Client: The target is a polymerase beta nucleotidyltransferase domain-containing protein from Cyanophyceae.

Target sequence: MAFSTHLLDARLARERKQNEQTRQQLLQETLDWLTANAQRYGISSGYLFGSVIEPNRFTQRSDVDLAVETHKTGNICGLMGALSAHLCRDVDCVPLDQCHFAAKIRDIGLIWTAKD

Starting minibinder sequence: SEAVERNLRSFQKQGLFNYRQWLAANGGRALITLREFFERNLDEYAAGFADLREDFGLTPDAALPRVLRLLDRAHARL

This is the structural model for those sequences.
């Protein structure tokens, strides 16, 4: 494999571009889904956080990170499972009132609100 | 199916989160396993099991053993 450094660099650049395109697509799909569907699970608002909202930080291994204002465990499981199935992607969802980094999420996170 | 498996993993994730919160509140003493803690708190997951039945036709009786297996795997990695 002569010149493997150049071939490796080119492959990594394509992967980063694909990952960023996936991030933008999943971000929009997640916001649209939450707006339309979160009320079904008794959840009206929350935040997205982590790599899904950070340009060029999302990879094929990244979860979609979600925080919600509800504290009922059963509603979180339903929402998290349904969203994960819709996106074909792992979703982590945490209740804000039980999260030790909630203040940071409220500060830097992307807020979302479900339609009635 | 993959959609069903993702839904079952949501119970594993939330179960593990709740267990870690409980351990932190109890000085880190693991007097019961993750599985046992989940089973003691099944009421908290009732809405989630109802959603799983409604969305995928998987009854709680069929889903619970699969969730418990996932919890056992998560516990082994603690």
């Amino acid at each position: 494999m002569a010149f493997s450094t150049h071939l490796l660099d080119a492959r990594l650049a394509r992967e980063r571009k694909q990952n960023e395109q996936t991030r933008q697509q999943l971000l929009q799909e997640t916001l649209d889904w939450l707006t339309a569907n979160a009320q079904r699970y008794g959840i009206s608002s929350g935040y997205l956080f982590g790599s899904v909202i950070e340009p060029n930080r999302f990879t094929q291994r990244s979860d979609v990170d979600l925080a919600v204002e509800t504290h009922k465990t059963g509603n979180i499981c339903g929402l998290m499972g349904a969203l994960s199935a819709h996106l074909c992607r792992d979703v982590d969802c945490v209740p804000l009132d039980q999260c030790h980094f909630a203040a940071k999420i409220r500060d830097i996170g992307l807020i979302w609100t479900a339609k009635d | 199916s993959e959609a069903v498996e993702r839904n079952l993993r949501s119970f594993q994730k939330q179960g593990l989160f709740n267990y870690r919160q409980w351990l932190a509140a109890n000085g880190g003493r693991a007097l019961i396993t993750l599985r046992e803690f989940f089973e003691r708190n099944l009421d908290e997951y009732a809405a989630g099991f109802a959603d799983l039945r409604e969305d995928f036709g998987l009854t709680p009786d069929a889903a619970l053993p699969r969730v418990l297996r996932l919890l056992d795997r998560a516990h082994a990695r603690l």

Consultant: All structures and binding outcomes here are computed predictions, not laboratory measurements.

Client: The first variant combines S10A, Q14E and D55R. In the binder's first helix, Ser10 hydrogen-bonds to the backbone of target Cys77 and touches Met80, while Gln14 rests against target Thr73 and Cys77. In its second helix, Asp55 forms a salt bridge with target Arg40. Are these changes neutral for binding?

Consultant: No, they are predicted to be very detrimental. No reliable bound arrangement emerges. Arg55 may repel target Arg40, but any of the three changes could be responsible.

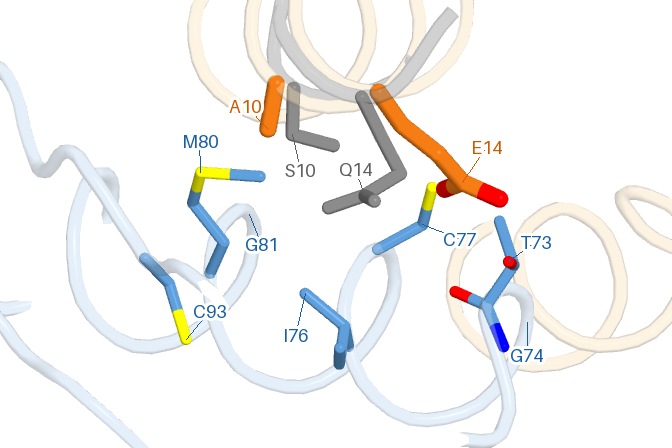
Q14E and S10A overlaid on the baseline pose, with old side chains gray, new ones orange, and target residues, including Thr73, Cys77 and Met80, blue. In every panel, a dashed line is a polar contact in that particular model; the text counts only contacts that most of the models share.

Client: Imagine only A47R, in the second helix, where Ala47 touches target Gly74. How would affinity compare?

Consultant: Predicted affinity is far lower than the baseline's, and the binder has no dependable placement. Arginine may be too long here, or bring positive charge too near target Arg40.

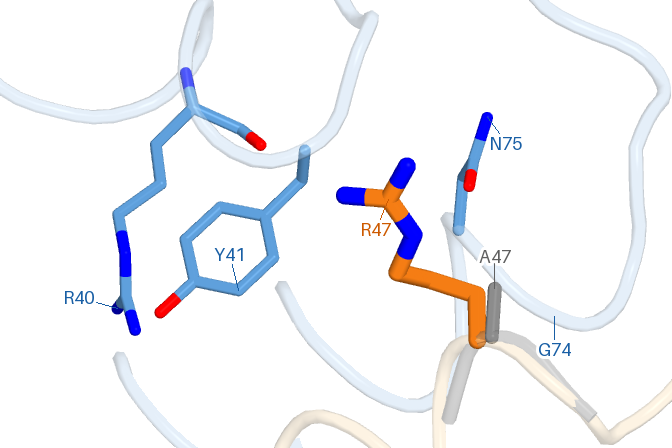
A47R on the baseline pose, near target Arg40, Gly74 and Asn75.

Client: Next come S10A, Q14D and E44R. Binder Ser10 and Gln14 both meet target Cys77, and Glu44, in the second helix, shares a backbone-to-backbone hydrogen bond with target Gly74. Should this variant keep, gain or lose binding?

Consultant: It is expected to lose a great deal, and how it would sit is unclear. Aspartate at position 14 might put an unpaired charge against a nonpolar surface, though its effect is not isolated.

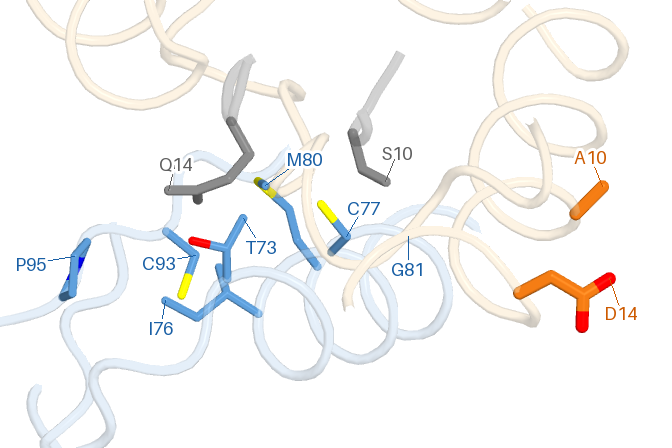
Q14D and S10A on the baseline pose, near target Ile76, Cys77 and Met80.

Client: Take A3F, N7L and G48S. Binder Ala3 grazes target Ala85, Asn7 touches target Gly81 and hydrogen-bonds to its backbone, and Gly48 shares a backbone hydrogen bond with target Gly74. Beneficial, detrimental or neutral?

Consultant: Strongly detrimental, by prediction, with no trustworthy complex to inspect. Target Gly81 has no side chain and allows a close approach, which bulkier binder residues might obstruct. The blame cannot be divided.

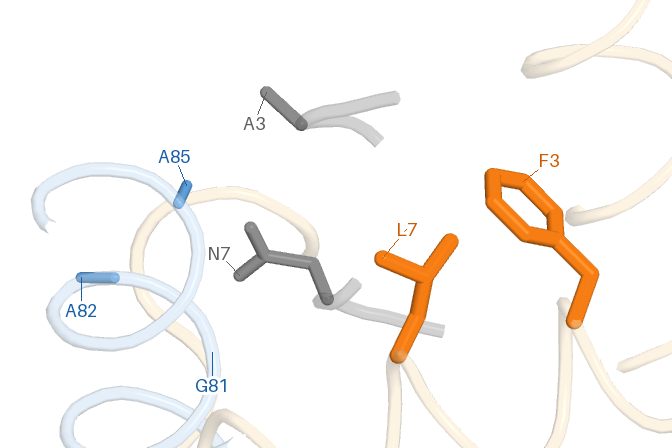
N7L and A3F on the baseline pose, facing target Gly81, Ala82 and Ala85.

Client: G48A alone replaces that second-helix glycine bonded to target Gly74. Is it an improvement over the baseline?

Consultant: Yes, a large predicted improvement, and it becomes the baseline. Ala48 nestles against target Cys77, while binder Ala47 now touches target Asn75 and binder Asp51 hydrogen-bonds to it. The hydrogen bonds from Asn7 to target Gly81 and from positions 44 and 48 to target Gly74 disappear, as does Gln14's contact with target Thr73. The added methyl group probably fills a small gap, and alanine also favors a helix more than glycine does.

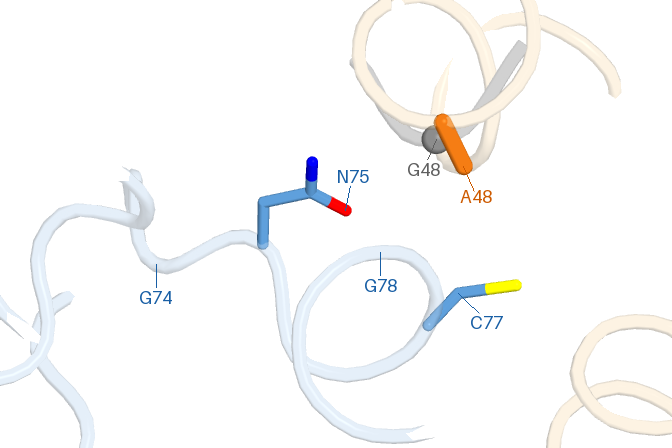
G48A beside target Gly74, Asn75, Cys77 and Gly78.

Client: In this baseline, Ser10 lies against target Cys77 and Met80 and still hydrogen-bonds to the Cys77 backbone. Is S10A by itself neutral?

Consultant: No, it is predicted to be highly detrimental, leaving the binder's position uncertain. Alanine lacks only serine's hydroxyl, which suggests that the hydrogen bond matters greatly. That loss may also contribute to the earlier results involving S10A.

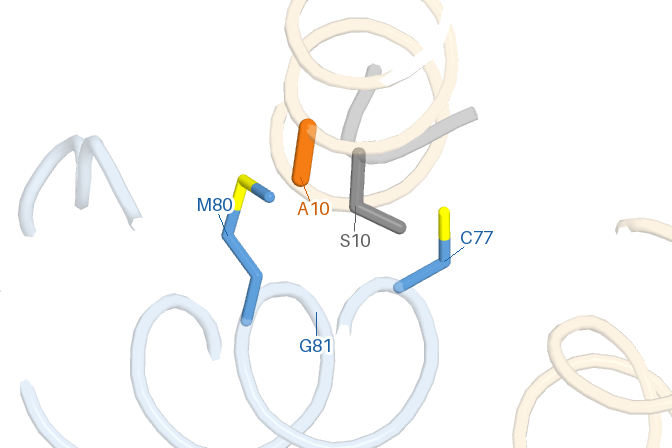
S10A beside target Cys77, Met80 and Gly81.

Client: Suppose S10A comes with Q14N and L31P. Ser10 and Gln14 contact target Cys77, while Leu31, in a binder loop, has no lasting target contact. How would affinity compare?

Consultant: Computed affinity is much lower, with no well-defined complex. S10A alone is enough to do that, so this says little about the other two except that they do not rescue it.

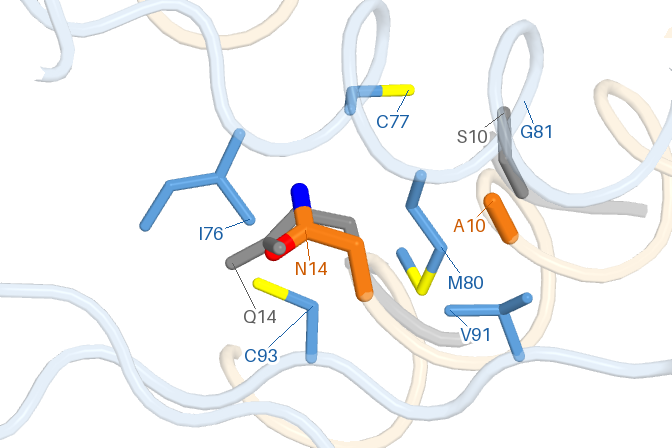
Q14N and S10A on the baseline pose, near target Ile76, Cys77 and Met80.

Client: Now S10Q, K13E and Y45H. Ser10 bonds to target Cys77, which binder Tyr45 only brushes. Lys13, in the first helix, forms salt bridges with target Asp63 and Asp92, touches Met80 and hydrogen-bonds to the Val91 backbone. Is binding kept, gained or lost?

Consultant: A heavy loss is expected, and the binder cannot be placed reliably. Glu13 would face acidic target residues, and Gln10 may not fit serine's space. Both are plausible causes, but neither is isolated.

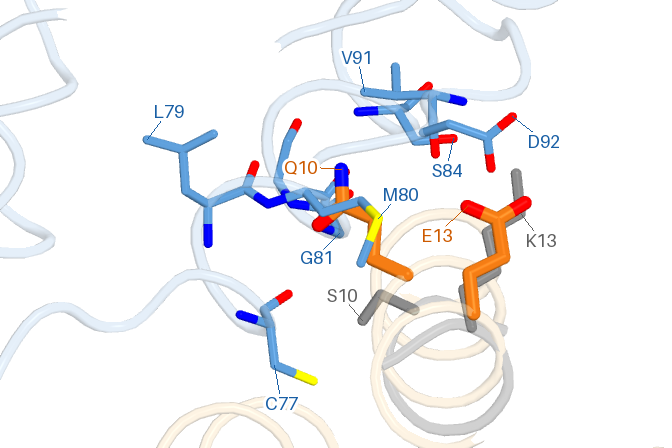
K13E and S10Q on the baseline pose, near target Cys77, Met80, Val91 and Asp92.

Client: K13S alone replaces that lysine paired with target Asp63 and Asp92. Which label fits: beneficial, detrimental or neutral?

Consultant: Detrimental, severely so in the prediction. No convincing interface remains. Even without a charge reversal, serine presumably lacks the reach and positive charge that this acidic patch favors.

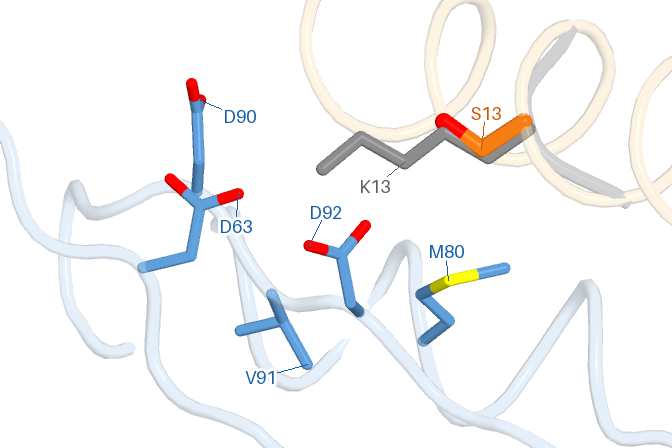
K13S on the baseline pose, near target Asp63, Met80, Val91 and Asp92.

Client: Consider A47P, F56Y and R73E. Ala47 touches target Asn75, while Phe56 and Arg73, in the binder's second and third helices, make no persistent target contact. Is this an improvement?

Consultant: Yes, a predicted improvement, and all three changes join G48A in the baseline. Pro47 still rests on target Asn75, Tyr56 skims target Ala85, and binder Glu73 has no regular partner. The contacts do not explain the gain, and no single change can take the credit.

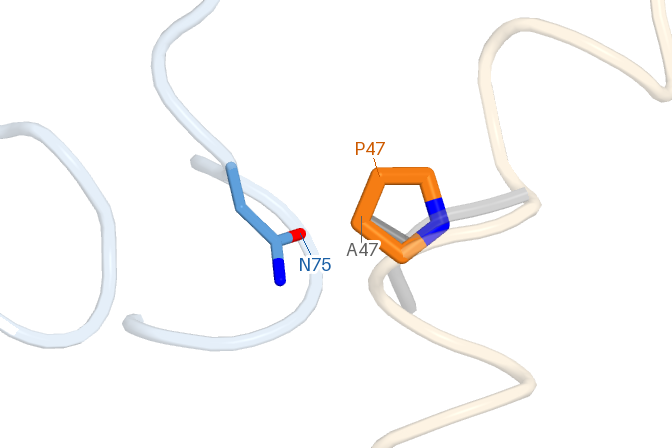
A47P beside target Asn75.

Client: Asn7, in the first helix, sits against target Gly81. Is N7E neutral for binding?

Consultant: No, it is computed to be very detrimental, and the docking becomes uncertain. A carboxylate pressed against the target's helix would probably shed water without gaining a compensating positive partner.

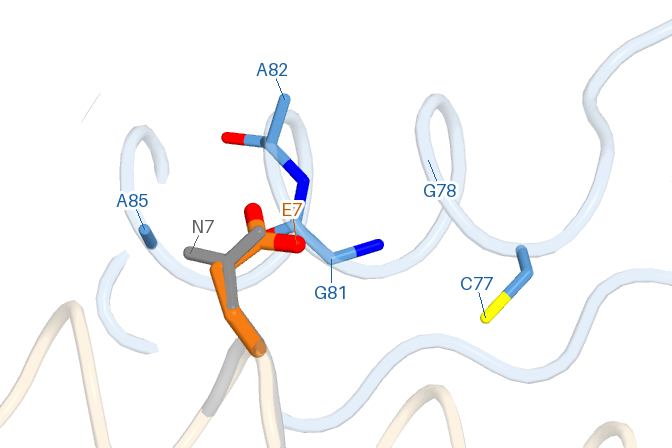
N7E on the baseline pose, near target Gly78, Gly81 and Ala82.

Client: Picture a version differing only by D51K. Asp51, in the second helix, now forms a salt bridge with target Arg40 and a hydrogen bond with target Asn75. How would its affinity compare?

Consultant: Modelled affinity is far lower, without a credible bound structure. Lysine likely turns attraction to target Arg40 into repulsion, and its charged tip cannot accept a hydrogen bond as aspartate can.

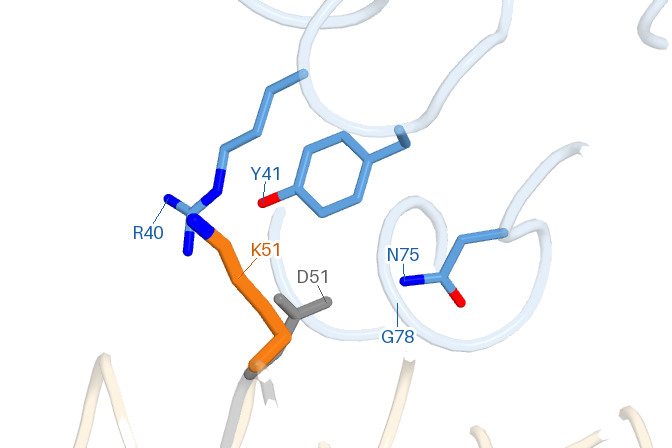
D51K on the baseline pose, near target Arg40, Tyr41 and Asn75.

Client: Next are R6L, P47V and E54G. Arg6, in the first helix, lies along target Ser84, Ala85, Cys88 and Arg89. It hydrogen-bonds to Ser84 and the backbones of the last two, and forms a salt bridge with target Asp90. Pro47 touches target Asn75, and Glu54 just reaches target Arg40. Should binding hold, rise or fall?

Consultant: It is expected to fall sharply. Leu6 touches target Ser84, Cys88 and Asp90 without polar bonds, Val47 still meets target Asn75, and Gly54 has no lasting contact. Binder Arg9 and Lys13 gain salt bridges to target Asp90, but Asp51 loses its bonds to target Arg40 and Asn75, and Ser10 its packing against target Cys77. The lost polar bonds are a likely cause, though the changes are not separated.

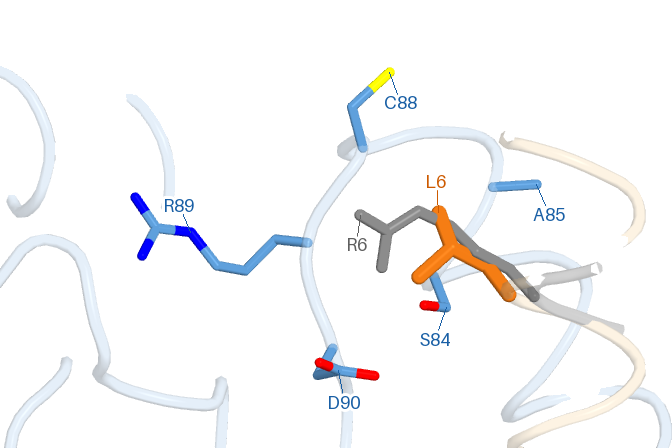
R6L beside target Ser84, Cys88, Arg89 and Asp90.

Client: Gln21, late in the first helix, hydrogen-bonds to the backbone of target Gln98. Is Q21R beneficial, detrimental or neutral?

Consultant: Neutral in the prediction, so the baseline keeps Gln21. Arg21 hydrogen-bonds to target Gln98 and leans against it. One long polar side chain apparently substitutes for another.

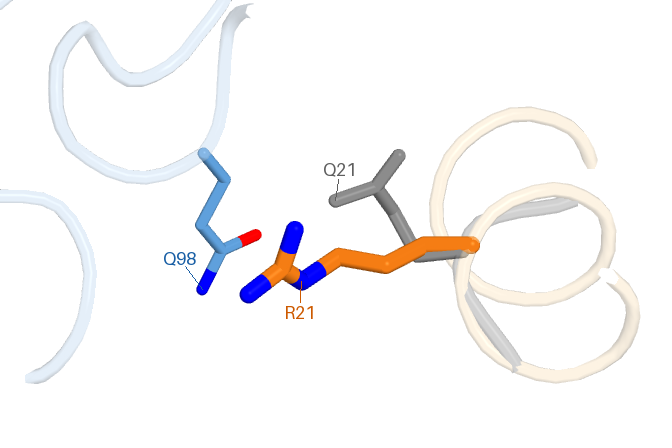
Q21R beside target Gln98.

Client: What about Q14L, F17H and A48M? Binder Gln14 contacts target Ile76 and Cys77, Phe17 lies on target Pro95 and Gln98, and Ala48 meets target Cys77. Does this improve on the baseline?

Consultant: No, it is a large predicted step backward, with no clear binding geometry. Methionine may overfill the space that suits alanine, although the other changes could also hurt.

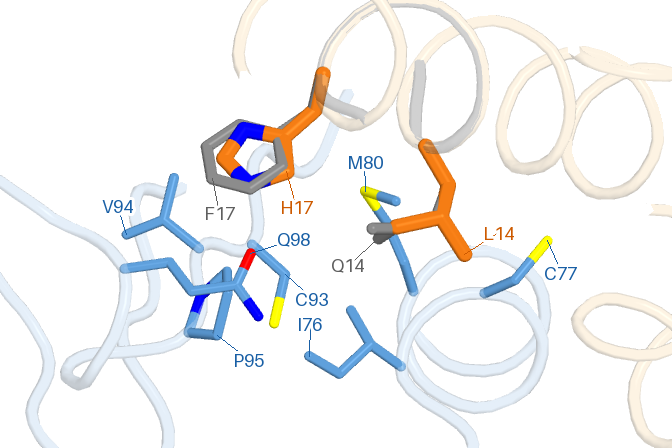
Q14L and F17H on the baseline pose, near target Ile76, Cys77, Pro95 and Gln98.

Client: R6V alone replaces the arginine that reaches from target Ser84 to Asp90. Is that neutral?

Consultant: No, it is predicted to be strongly detrimental, and no dependable complex appears. Valine's short side chain can make neither the hydrogen bonds nor the salt bridge. Together with the variant containing R6L, this suggests that binder Arg6 is an anchor.

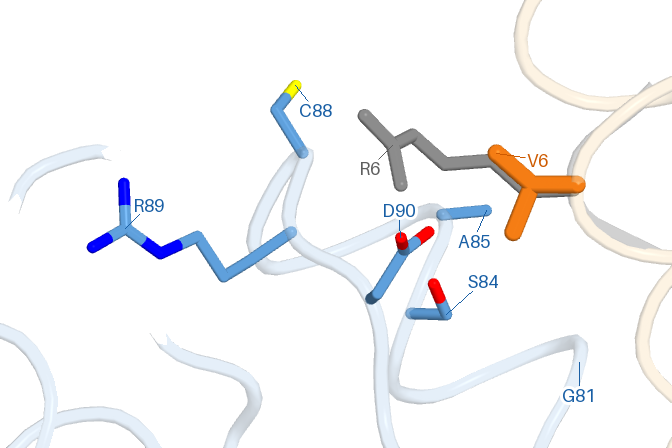
R6V beside target Ser84, Ala85, Cys88 and Asp90.

Client: Imagine F11V, Y45W and D55G together. Binder Phe11 presses on target Cys77, Tyr45 lightly touches the same residue, and Asp55 pairs with target Arg40. How would affinity compare?

Consultant: Expected affinity is much lower, and the binder's placement is unresolved. Reduced packing at position 11, added bulk at 45, or a lost salt bridge and looser helix at 55 could each contribute.

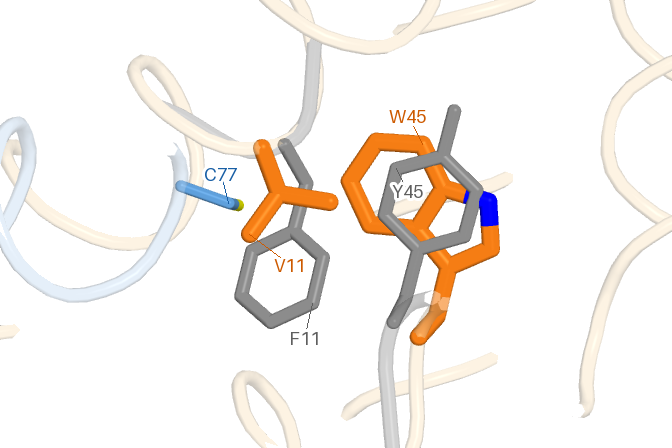
F11V and Y45W on the baseline pose, around target Cys77.

Client: Phe17, in the first helix, rests on target Pro95 and Gln98. Is F17W expected to keep, gain or lose binding?

Consultant: It is predicted to keep about the same binding, so Phe17 stays. Trp17 contacts target Val94, Pro95 and Gln98 and hydrogen-bonds to Gln98, while binder Arg6 loses its hydrogen bond to the target's Cys88 backbone. The site seems to accommodate a larger ring without net benefit.

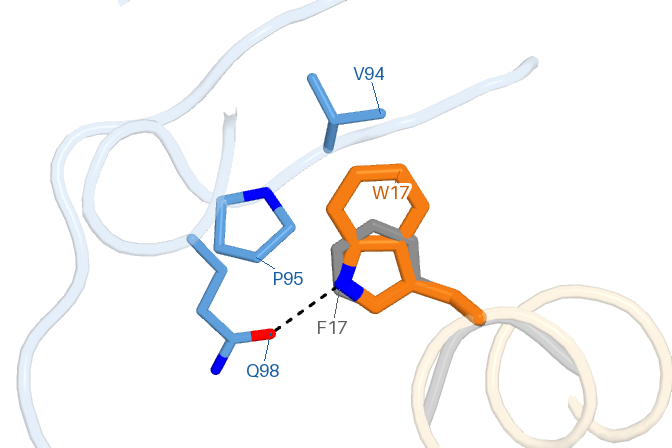
F17W beside target Val94, Pro95 and Gln98.

Client: Take E2A, F11M and Q14L, all in the first helix. Glu2 grazes target Cys88, Phe11 contacts target Cys77, and Gln14 meets target Ile76 and Cys77. Is this variant an improvement?

Consultant: No, the prediction is a major step backward, with no interface reliable enough to read. The packing around target Cys77 may depend on the shapes of binder Phe11 and Gln14, but neither is changed alone.

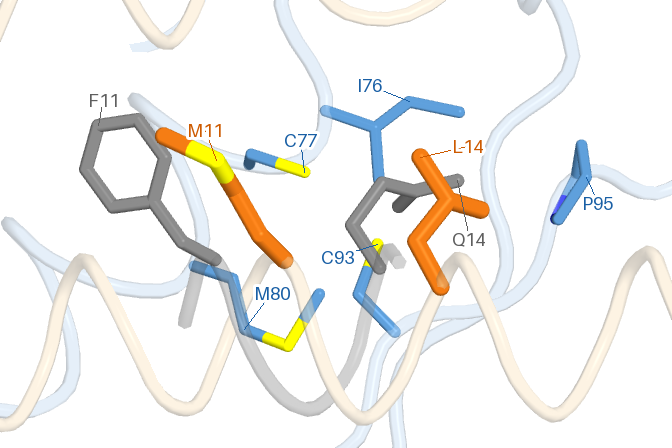
Q14L and F11M beside target Ile76, Cys77 and Met80.

Client: Which design ranks best overall?

Consultant: The one carrying A47P, G48A, F56Y and R73E. It is predicted to bind far better than the start, with a confidently modelled interface.

Final sequence: SEAVERNLRSFQKQGLFNYRQWLAANGGRALITLREFFERNLDEYAPAFADLREDYGLTPDAALPRVLRLLDEAHARL

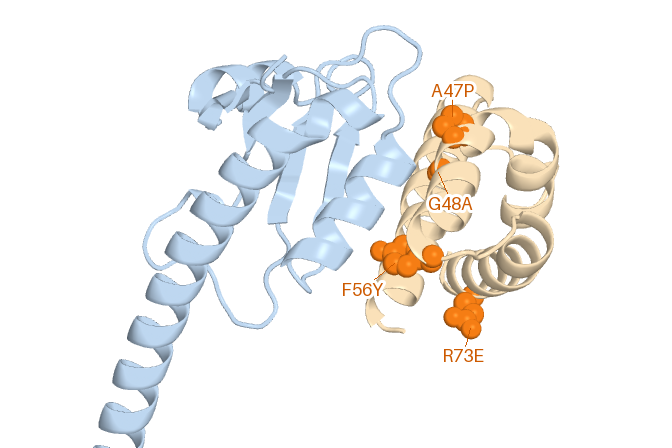
The final complex, with the target pale blue, the binder pale orange, and the side chains changed by A47P, G48A, F56Y and R73E as orange spheres.

Client: What does this target want from a binder?

Consultant: On the binder's first helix, the predictions favor long, positive side chains at Arg6 and Lys13, facing target Asp90 and Asp92. They also favor Ser10's small hydroxyl against the backbone of target Cys77, and neutral Asn7 beside target Gly81. Phe11 and Gln14 are worth keeping, though that evidence comes only from combined changes. Position 17 accepts phenylalanine or tryptophan, and position 21 glutamine or arginine.

On the second helix, they favor alanine at 48 against target Cys77, the clearest single gain, and acidic Asp51 toward target Arg40 and Asn75, probably supported by binder Asp55. Pro47, Tyr56 and Glu73 on the binder are favored only as a group.

The predictions argue against removing the hydroxyl at 10, short uncharged residues at 6 or 13, glutamate at 7, arginine at 47 and lysine at 51.